How does an antibody grip a surface where lysines and glutamates crowd around a few nonpolar side chains? Charged groups give up water reluctantly, while nonpolar ones gain from being covered, and a binder has to accommodate both. The target here is large ribosomal subunit protein bL25 from Buchnera aphidicola subsp. Acyrthosiphon pisum, and the binder is an antibody Fv. Every structure is computed, and every effect reflects a prediction model's assessment of the interface rather than a measurement.

Target sequence: MLTLQAETRKEKGTGFSRRLRIHNKFPAVLYGVKKTEILLILDHNTTFNLQKKIEFYKENLLLCVQDKKYKVKVQAIQRHSFKSKLLHIDFLYVE

Starting design: VH: QVQLVQSGAEVKKPGASVKVSCKAFGYTSTTHFNHWVRQAPGQGLEWVGWINLNFVITNYAQKFQGRVTMTRDTSISTAYMELSRLRSDDTAVYYCARDINPYSALAIWGQGTMVTVSS VL: DIQMTQSPSSVSASVGDRVTIACRASESISKYLNWYQQRPGKAPQLLIYAASKLQSGVPSRFSGSGSGTDFTLTINSLQPEDFATYYCQQDRGFPITFGGGTKLEIK

In silico complex, binder last:
Amino acid sequence: MLTLQAETRKEKGTGFSRRLRIHNKFPAVLYGVKKTEILLILDHNTTFNLQKKIEFYKENLLLCVQDKKYKVKVQAIQRHSFKSKLLHIDFLYVE
Amino acid sequence: QVQLVQSGAEVKKPGASVKVSCKAFGYTSTTHFNHWVRQAPGQGLEWVGWINLNFVITNYAQKFQGRVTMTRDTSISTAYMELSRLRSDDTAVYYCARDINPYSALAIWGQGTMVTVSS
Amino acid sequence: DIQMTQSPSSVSASVGDRVTIACRASESISKYLNWYQQRPGKAPQLLIYAASKLQSGVPSRFSGSGSGTDFTLTINSLQPEDFATYYCQQDRGFPITFGGGTKLEIK
């Protein structure tokens, strides 16, 4: 099971997202039916290398948020239209 | 059991776009990834990318990033690949294929669509 | 990107022969290796997945072996319909990559 490290965030919006990407990070979100939504920050290069693996898309992932671990799957990915860059990832809780 | 039927051959000029369709027939309860693979005349196989048919998640090979768009219409069980700004070295047979879980072994292939780019 | 190297690029053989085709990955791919047969003018067909698992409907004279970086496809007792081009393909990582192919010709 692939493991991703994430930080929480409260900030939103395009300005904040652009500043994250300057610092080799990008926003993500974790949600699910009747589950708490968590706003996240991911490291770009680490996540980009992990998303090359087939398990990233075909299996559940372990999302580590500080001291808590969540079993998740990738729900959506936003990619730059022509650069090899991740812009945003949606994660879904696995029940 | 599952069959993939692709749209017919296309002849295009450099700079144009082409949109190839891939319609699925039969039950496909376990495969959610539609791949596109091309083969230039006399050459080997080259992976273009895939789309998840249940969610709009795509993954493109770097050389096609910015020129390829993969979409789907679930109401008619059809996947599409659009390639823009065509050039002569895009001349190839374009295959759609479905993988099997948990891997990306391409178990079901369409018949191929010849795309010819010539001036 | 994970590069896949096939050898030989072509082989001539007779009906009834045993033929072995090699595939090498540029880094370990565990058992994430698939084999395809392509007859002239036709789409590829899956033969072997996960290095050694026979796809449904594929004759038992086909077998695959290997793990890590070195893999082989073996055809025991070659039949007339086996004259085709064979490709290996890794699905350990994206982009998915294919070997250059091995053309099997009648001797």
């Amino acid at each position: 099971m692939l493991t991703l490290q994430a930080e929480t965030r409260k900030e939103k919006g395009t300005g904040f997202s652009r500043r994250l990407r300057i610092h080799n990070k990008f926003p993500a979100v974790l949600y699910g039916v009747k589950k708490t939504e968590i706003l996240l920050i991911l490291d770009h290069n680490t996540t980009f290398n992990l998303q090359k693996k087939i398990e990233f898309y075909k299996e559940n992932l372990l999302l580590c948020v500080q001291d808590k671990k969540y079993k998740v799957k990738v729900q959506a990915i936003q990619r730059h239209s022509f650069k090899s860059k991740l812009l945003h990832i949606d994660f879904l809780y696995v029940e | 059991q599952v069959q993939l039927v692709q749209s017919g051959a296309e002849v295009k000029k450099p700079g144009a776009s082409v949109k190839v369709s891939c319609k699925a027939f039969g039950y496909t309860s376990t495969t959610h990834f539609n791949h596109w693979v091309r083969q230039a005349p006399g050459q080997g196989l080259e992976w273009v990318g895939w789309i998840n048919l249940n969610f709009v998640i795509t993954n493109y090979a770097q050389k096609f990033q910015g020129r390829v768009t993969m979409t789907r219409d679930t109401s008619i069980s059809t996947a599409y690949m659009e390639l823009s700004r065509l050039r002569s070295d895009d001349t190839a047979v374009y295959y759609c294929a479905r993988d099997i879980n948990p891997y990306s072994a391409l178990a079901i292939w369409g018949q191929g669509t010849m795309v010819t780019v010539s001036s | 990107d994970i590069q896949m190297t096939q050898s030989p690029s072509s082989v001539s053989a007779s009906v009834g022969d045993r033929v072995t085709i090699a595939c090498r990955a540029s880094e370990s791919i565990s058992k994430y290796l698939n084999w395809y047969q392509q007859r002239p003018g036709k789409a590829p067909q899956l033969l072997i997945y996960a290095a050694s698992k026979l796809q449904s409907g594929v004759p038992s004279r086909f077998s695959g072996s290997g793990s890590g970086t070195d893999f082989t496809l073996t055809i025991n007792s070659l039949q007339p319909e086996d004259f085709a081009t064979y490709y290996c393909q890794q699905d350990r990582g994206f982009p998915i990559t294919f070997g250059g192919g091995t053309k099997l010709e009648i001797k």

Binder residues are marked HC (heavy chain) or LC (light chain), and unmarked residues belong to the target. Numbering runs sequentially along each chain.

What happens with LC R92L, in CDR-L3, where the arginine forms a salt bridge with Glu55 but sits near the positive Lys53? The design is a far poorer predicted binder, and the starting design stays. The model cannot place the mutant reliably, so there are no new contacts to read. The starting interface may depend on that salt bridge.

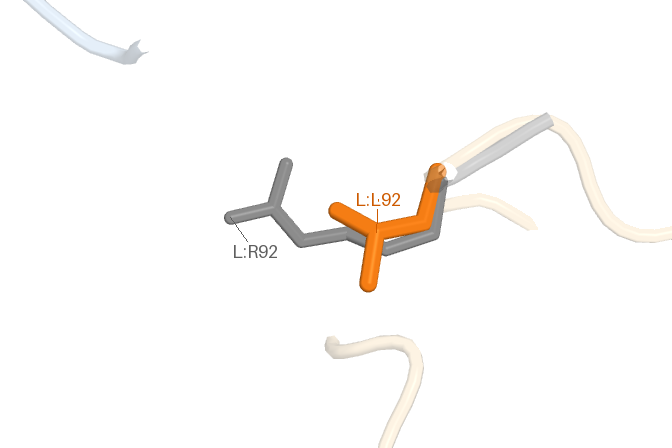
LC R92L, with the old binder overlaid on the new pose and no target residue in range; close-ups show old side chains gray, new ones orange and target residues blue. Here and below, any dashes link polar atoms that lie close in one sampled model; the discussion ignores those that don't recur across predictions.

What about HC F33Y, HC W50F and LC D91I together? HC Phe33 in CDR-H1 lies against Tyr57 and Lys58, HC Trp50 in CDR-H2 meets Tyr57, and LC Asp91 grazes Ile54. Predicted binding is greatly improved, and this becomes the best design so far. The new residues keep those contacts, HC Tyr33 adds a hydrogen bond to the Tyr57 backbone, and HC Val56 pairs backbones with Gln75 and Ile77. Removing a charge beside Ile54 may help, but no single mutation can be credited.

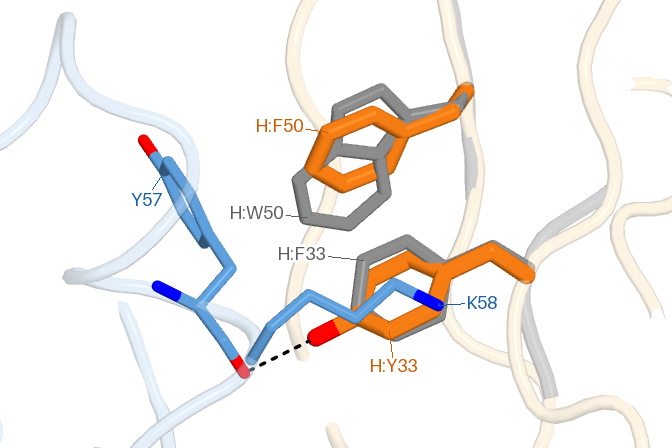
HC F33Y and HC W50F with Tyr57 and Lys58.

How do HC Y33F, HC I57M and LC I91V fare? HC Tyr33 bonds to the Tyr57 backbone, HC Ile57 in CDR-H2 contacts Tyr57, Val74, Gln75 and Ile77, and LC Ile91 skims Ile54. The calculation disfavors the combination, and it is dropped. LC Val91 settles against Ile54, but the hydroxyl's bond is gone, HC Met57 misses Gln75, and HC Val56 loses its bond there. Branched isoleucine may fit this strand better than flexible methionine.

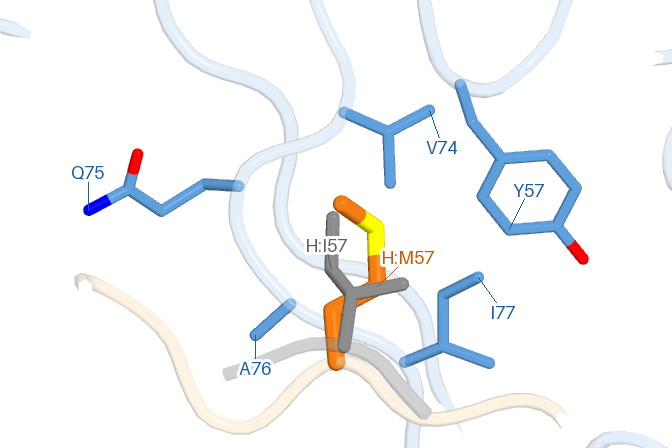
HC I57M with Tyr57 and the strand from Val74 to Ile77.

What does LC G93M do in CDR-L3, where glycine hardly reaches Lys52 and Lys53? It is expected to enhance affinity and is carried forward. Methionine rests against both lysines, although LC Phe94 gives up Lys53. Lysine has a long hydrocarbon stem beneath its charge, which a flexible nonpolar side chain can plausibly cover.

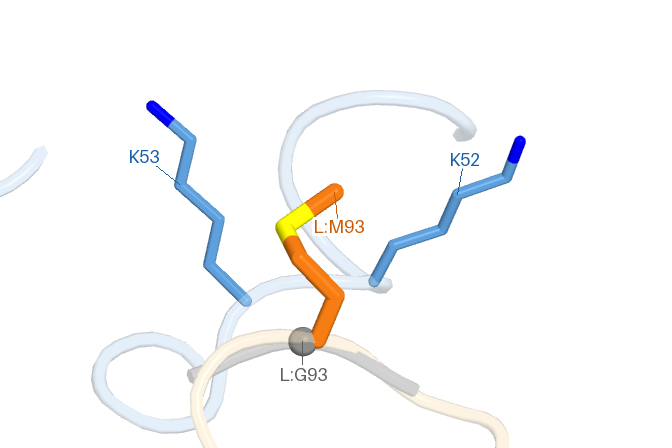
LC G93M with Lys52 and Lys53.

What follows from HC D99Y, LC R92M and LC F94I? HC Asp99 in CDR-H3 pairs with the charge of Lys58, LC Arg92 pairs with Glu55, and LC Phe94 lies against Lys52, Ile54 and Tyr57. Predicted binding is reduced, so none is kept. LC Ile94 preserves its predecessor's contacts and HC Tyr99 leans on Lys58, but both salt bridges disappear, a likely source of the cost.

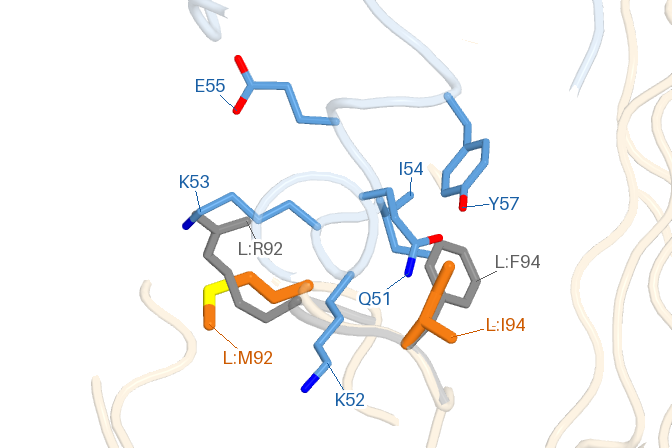
LC F94I and LC R92M with Gln51 through Glu55 and Tyr57.

How does the model treat HC F55Y with LC Y32R? HC Phe55 in CDR-H2 contacts Lys73 and Gln75, while LC Tyr32 in CDR-L1 contacts Ile54. By the model, this design is less likely to bind, and it is set aside. HC Tyr55 gains a hydrogen bond to Lys73 and LC Arg32 a salt bridge to Glu55, but LC Arg92 loses its backbone bond to Ile54 and LC Met93 leaves Lys53. The new polar contacts may not repay the cost of shedding water.

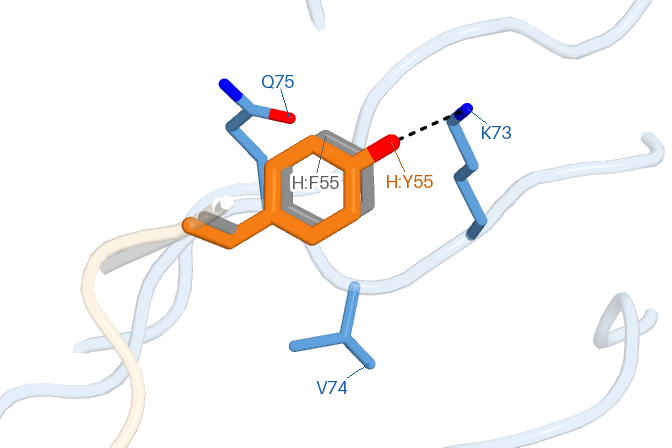
HC F55Y with Lys73, Val74 and Gln75.

What if LC R92Y replaces the arginine that pairs with Glu55, neighbors Lys53 and bonds to the Ile54 backbone? The result is a poorer predicted binder, and arginine stays. Tyrosine retains the backbone bond but cannot form the salt bridge. In this setting, attraction to Glu55 seems to outweigh repulsion from Lys53.

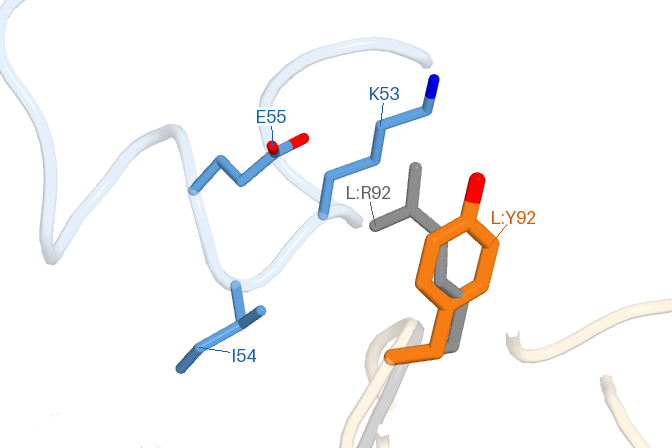
LC R92Y with Lys53, Ile54 and Glu55.

What comes of HC F50K, HC S104N and LC M93Q? HC Phe50 sits against Tyr57, HC Ser104 in CDR-H3 brushes Ile54 and Lys58, and LC Met93 covers Lys52 and Lys53. The calculation strongly disfavors this design, and it is discarded. No dependable binding arrangement emerges, so contacts cannot explain the result. Trading an aromatic ring for a positive charge near a lysine-rich helix is one plausible cause.

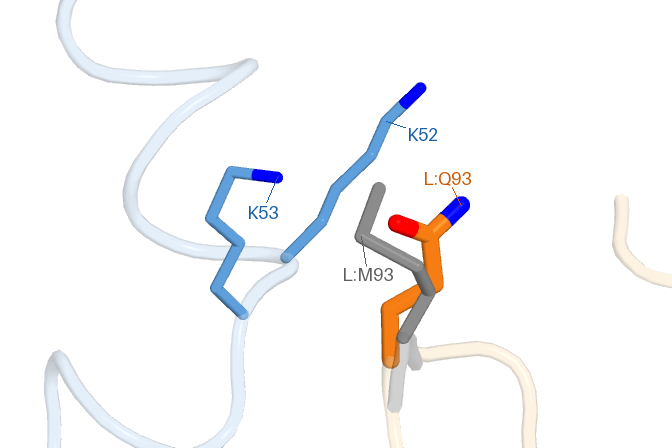
LC M93Q with Lys52 and Lys53.

What is the effect of HC V56D, where the CDR-H2 valine touches Ala76 and pairs backbones with Gln75 and Ile77? Predicted binding is essentially unchanged, and valine is retained. Aspartate makes the same contacts, probably because main-chain hydrogen bonds ask little of this side chain.

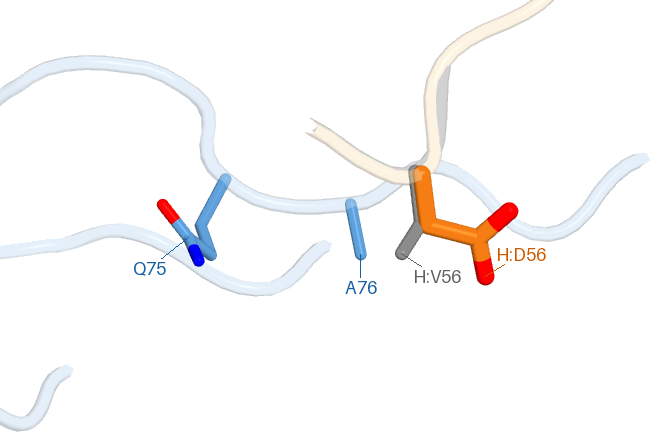
HC V56D with Gln75 and Ala76.

Where do HC D99I, LC R92L and LC F94I lead? The first two replace the charged partners of Lys58 and Glu55, and the third replaces the ring against Lys52, Ile54 and Tyr57. They are expected to reduce affinity sharply and are not adopted. HC Ile99 finds no lasting contact, LC Leu92 holds only the backbone bond to Ile54, and LC Ile94 exchanges Tyr57 for Gln51. Losing both salt bridges probably contributes.

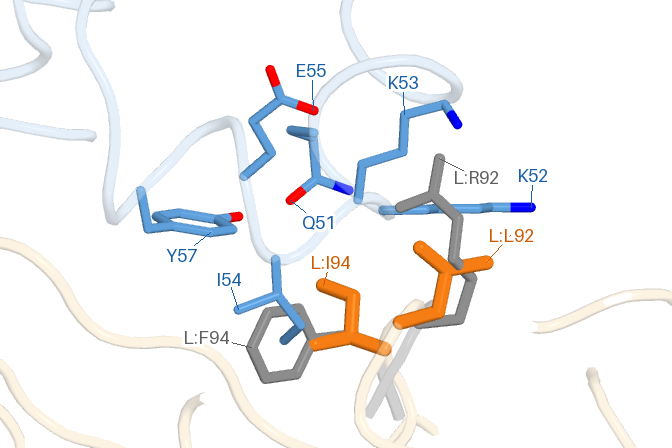
LC F94I and LC R92L with Gln51 through Glu55 and Tyr57.

What about HC Y33F with HC P102K? HC Tyr33 contacts Tyr57 and Lys58 and bonds to the Tyr57 backbone, while HC Pro102 in CDR-H3 just reaches Lys58. This is a slightly better predicted binder and becomes the best design so far. HC Phe33 keeps the ring contacts, suggesting that the hydroxyl is dispensable, and HC Lys102 only brushes Ile54, Lys58 and Glu59. LC Arg92 escapes the charge of Lys53 but loses its bond to Ile54, leaving no clear explanation for the small gain.

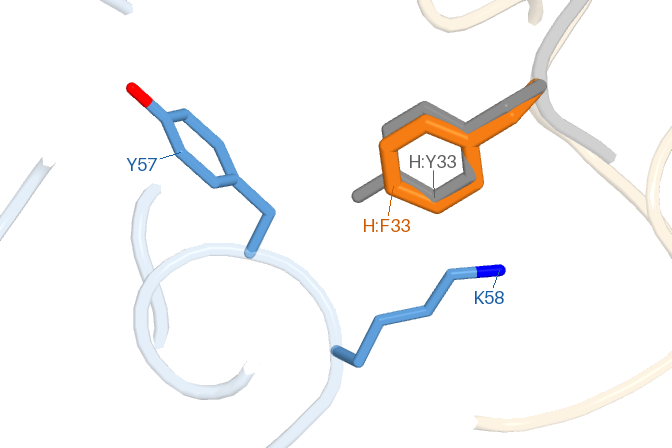
HC Y33F with Tyr57 and Lys58.

How do HC F50Y, HC D99E and HC N101Y compare? HC Phe50 meets Tyr57, while Lys58 has a salt bridge from HC Asp99 and a backbone hydrogen bond from HC Asn101. Predicted binding is greatly reduced, and the best design so far stands. HC Glu99 keeps the salt bridge, but HC Tyr50 only grazes Tyr57 and HC Tyr101 only grazes Lys58. HC framework bonds to His80 and Ser81 also vanish, so the larger side chains may shift the binder.

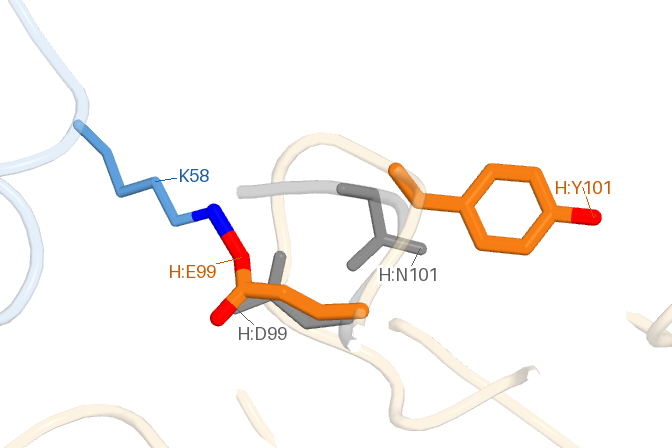
HC D99E and HC N101Y with Lys58.

What does HC N101G do alone, given that the asparagine bonds to Lys58 through its backbone? The calculation shows no real preference, and asparagine stays. Glycine makes the same bond, which suggests that the side chain adds little.

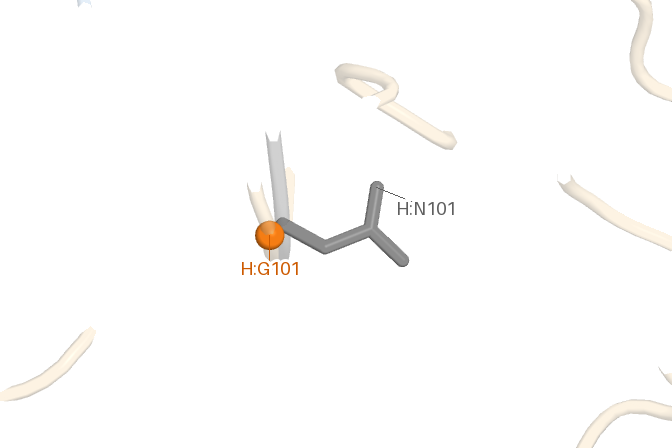
HC N101G, with no target residue near enough to be drawn.

What happens with HC F50W, HC F55Y and LC M93N? HC Phe50 contacts Tyr57, HC Phe55 contacts Lys73 and Gln75, and LC Met93 covers Lys52 and Lys53. The design is less likely to bind, by the model, and is dropped. HC Trp50 extends to Ile54 and Lys58 and HC Tyr55 bonds to Lys73, but HC Phe33 loses Tyr57 and LC Asn93 scarcely reaches its lysines. Crowding by tryptophan or poorer coverage of the lysine stems could be responsible.

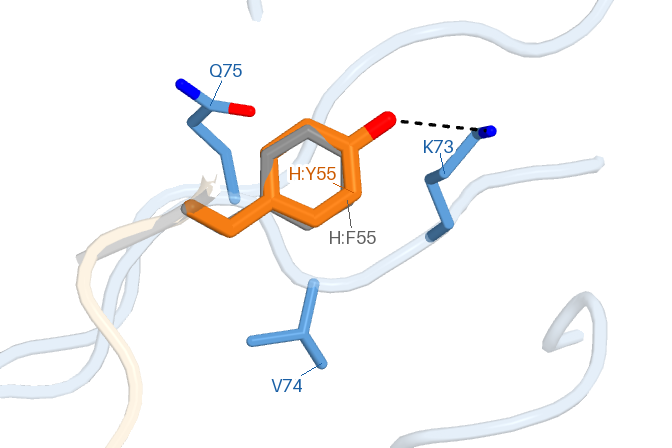
HC F55Y with Lys73, Val74 and Gln75.

How does LC R92L behave in the present background, where arginine still pairs with Glu55? Predicted binding is about unchanged, and arginine is kept. Leucine loses the salt bridge but makes a backbone bond to Ile54. The same mutation is very costly in the starting design, so the intervening changes may have made the interface less dependent on this charge pair.

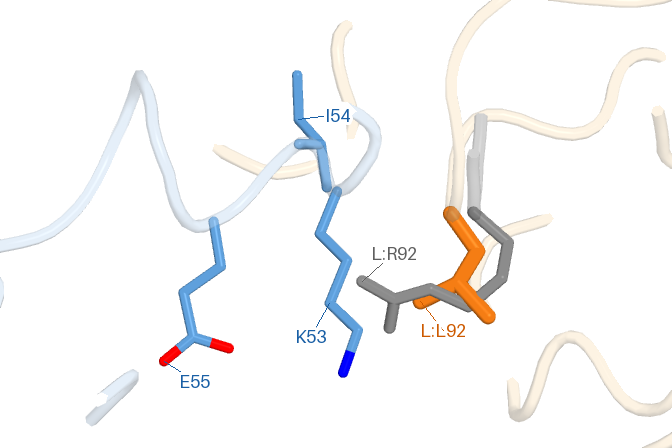
LC R92L with Lys53, Ile54 and Glu55.

What results from HC F55N, HC N101G and LC F94L? HC Phe55 rests on Lys73 and Gln75, HC Asn101 bonds to Lys58, and LC Phe94 contacts Lys52, Lys53, Ile54 and Tyr57. The calculation slightly favors this combination, making it the best design so far. HC Asn55 only skims the strand, HC Gly101 keeps its bond, and LC Leu94 retains Lys52 and Tyr57. HC Phe50 now reaches Ile54 and HC Asn59 bonds to Gln51, while HC Val56 loses its strand pairing. Smaller side chains may let the interface settle differently, though their separate effects are unresolved.

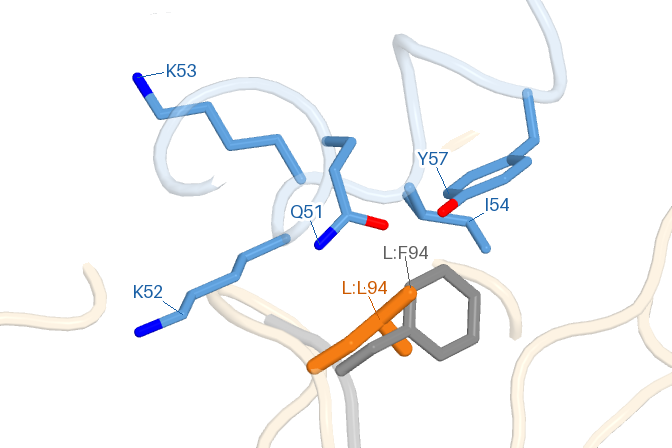
LC F94L with Gln51 through Ile54 and Tyr57.

What changes with LC I91M, where isoleucine makes only glancing contact with Ile54? Expected affinity stays about level, and isoleucine remains. Methionine lies more fully against Ile54, while HC Gln62 loses its bond to the Phe82 backbone. The two effects may cancel, or both may be minor.

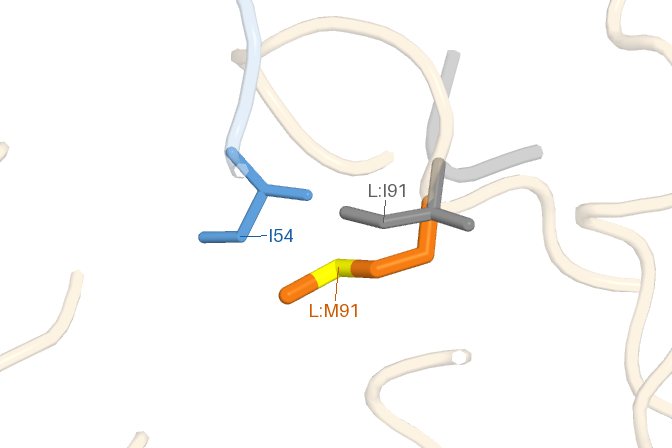
LC I91M with Ile54.

How do HC F33W and HC I57M fare? HC Phe33 meets Tyr57 and Lys58, and HC Ile57 spans Tyr57 and Val74 through Ile77. The pair gives a poorer predicted binder and is not kept. HC Trp33 finds no new partner, HC Met57 loses Gln75 and Ala76, and HC framework bonds to His80 and Phe82 disappear. Methionine again seems to fit the strand less well, though tryptophan may share the blame.

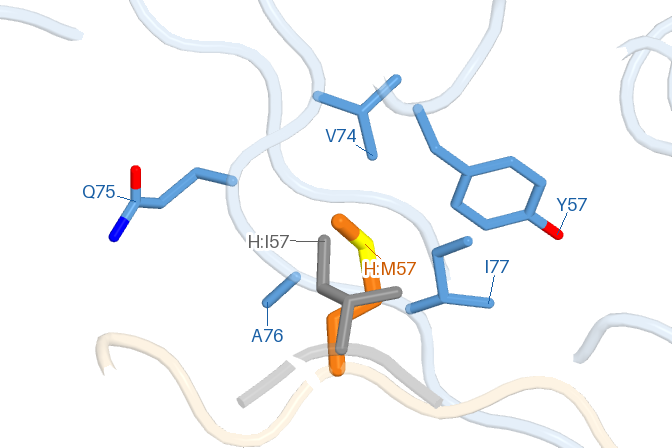
HC I57M with Tyr57 and the strand from Val74 to Ile77.

What about HC F50W, HC D99I and LC L94I? HC Phe50 contacts Ile54 and Tyr57, HC Asp99 pairs with Lys58, and LC Leu94 contacts Lys52 and Tyr57. These mutations are expected to reduce affinity and are set aside. HC Trp50 and LC Ile94 keep the existing partners, and the latter adds Ile54. HC Ile99, however, hardly reaches Lys58, making the lost salt bridge a likely but unisolated cause.

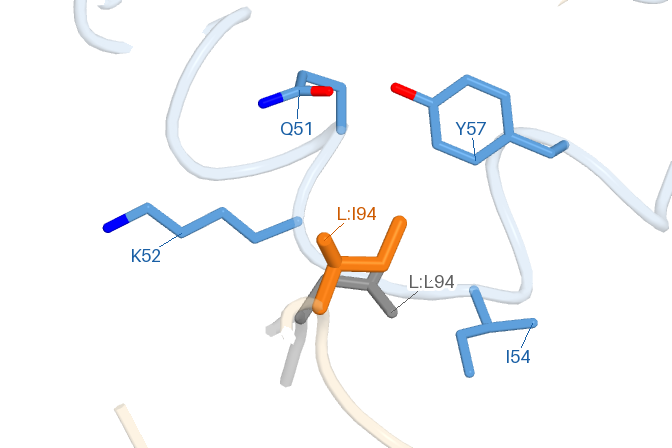
LC L94I with Gln51, Lys52, Ile54 and Tyr57.

The best design overall carries HC W50F, HC F55N, HC N101G, HC P102K, LC D91I, LC G93M and LC F94L. It is a far better predicted binder than the start, with a confidently modelled interface.

Final design: VH: QVQLVQSGAEVKKPGASVKVSCKAFGYTSTTHFNHWVRQAPGQGLEWVGFINLNNVITNYAQKFQGRVTMTRDTSISTAYMELSRLRSDDTAVYYCARDIGKYSALAIWGQGTMVTVSS VL: DIQMTQSPSSVSASVGDRVTIACRASESISKYLNWYQQRPGKAPQLLIYAASKLQSGVPSRFSGSGSGTDFTLTINSLQPEDFATYYCQQIRMLPITFGGGTKLEIK

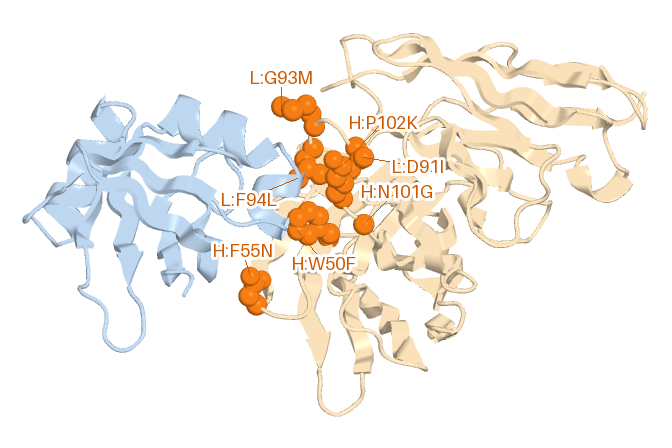
The whole final complex, with the target pale blue, the binder pale orange and side chains that differ from the start as orange spheres.

Against this target, the predictions favor moderately sized nonpolar side chains around Ile54 and Tyr57: phenylalanine at HC 33 and HC 50, leucine or phenylalanine at LC 94, and isoleucine at HC 57 to reach the neighboring strand. They also favor LC Met93 along Lys52 and Lys53, the only gain traced to a single mutation.

Around that core, they favor polar partners. HC Asp99 pairs with Lys58, supported by HC Ser104 and the HC Gly101 backbone. LC Tyr32 and LC Arg92 engage Glu55, although the arginine's importance depends on the background. HC Asn59 bonds to Gln51 and Tyr57, and HC Thr58 to Arg79, while the framework residues HC Gln62, HC Gln65 and HC Gly66 hold the loop from His80 to Ser84.

The predictions disfavor designs that replace HC Asp99, or that put lysine, tyrosine or tryptophan at HC 50, tyrosine at HC 55, methionine at HC 57, a polar amide at LC 93 or isoleucine at LC 94. Each of these warnings comes from combined mutations and is therefore tentative. Overall, the calculation prefers a snug nonpolar fit around Tyr57 with an aspartate kept beside Lys58.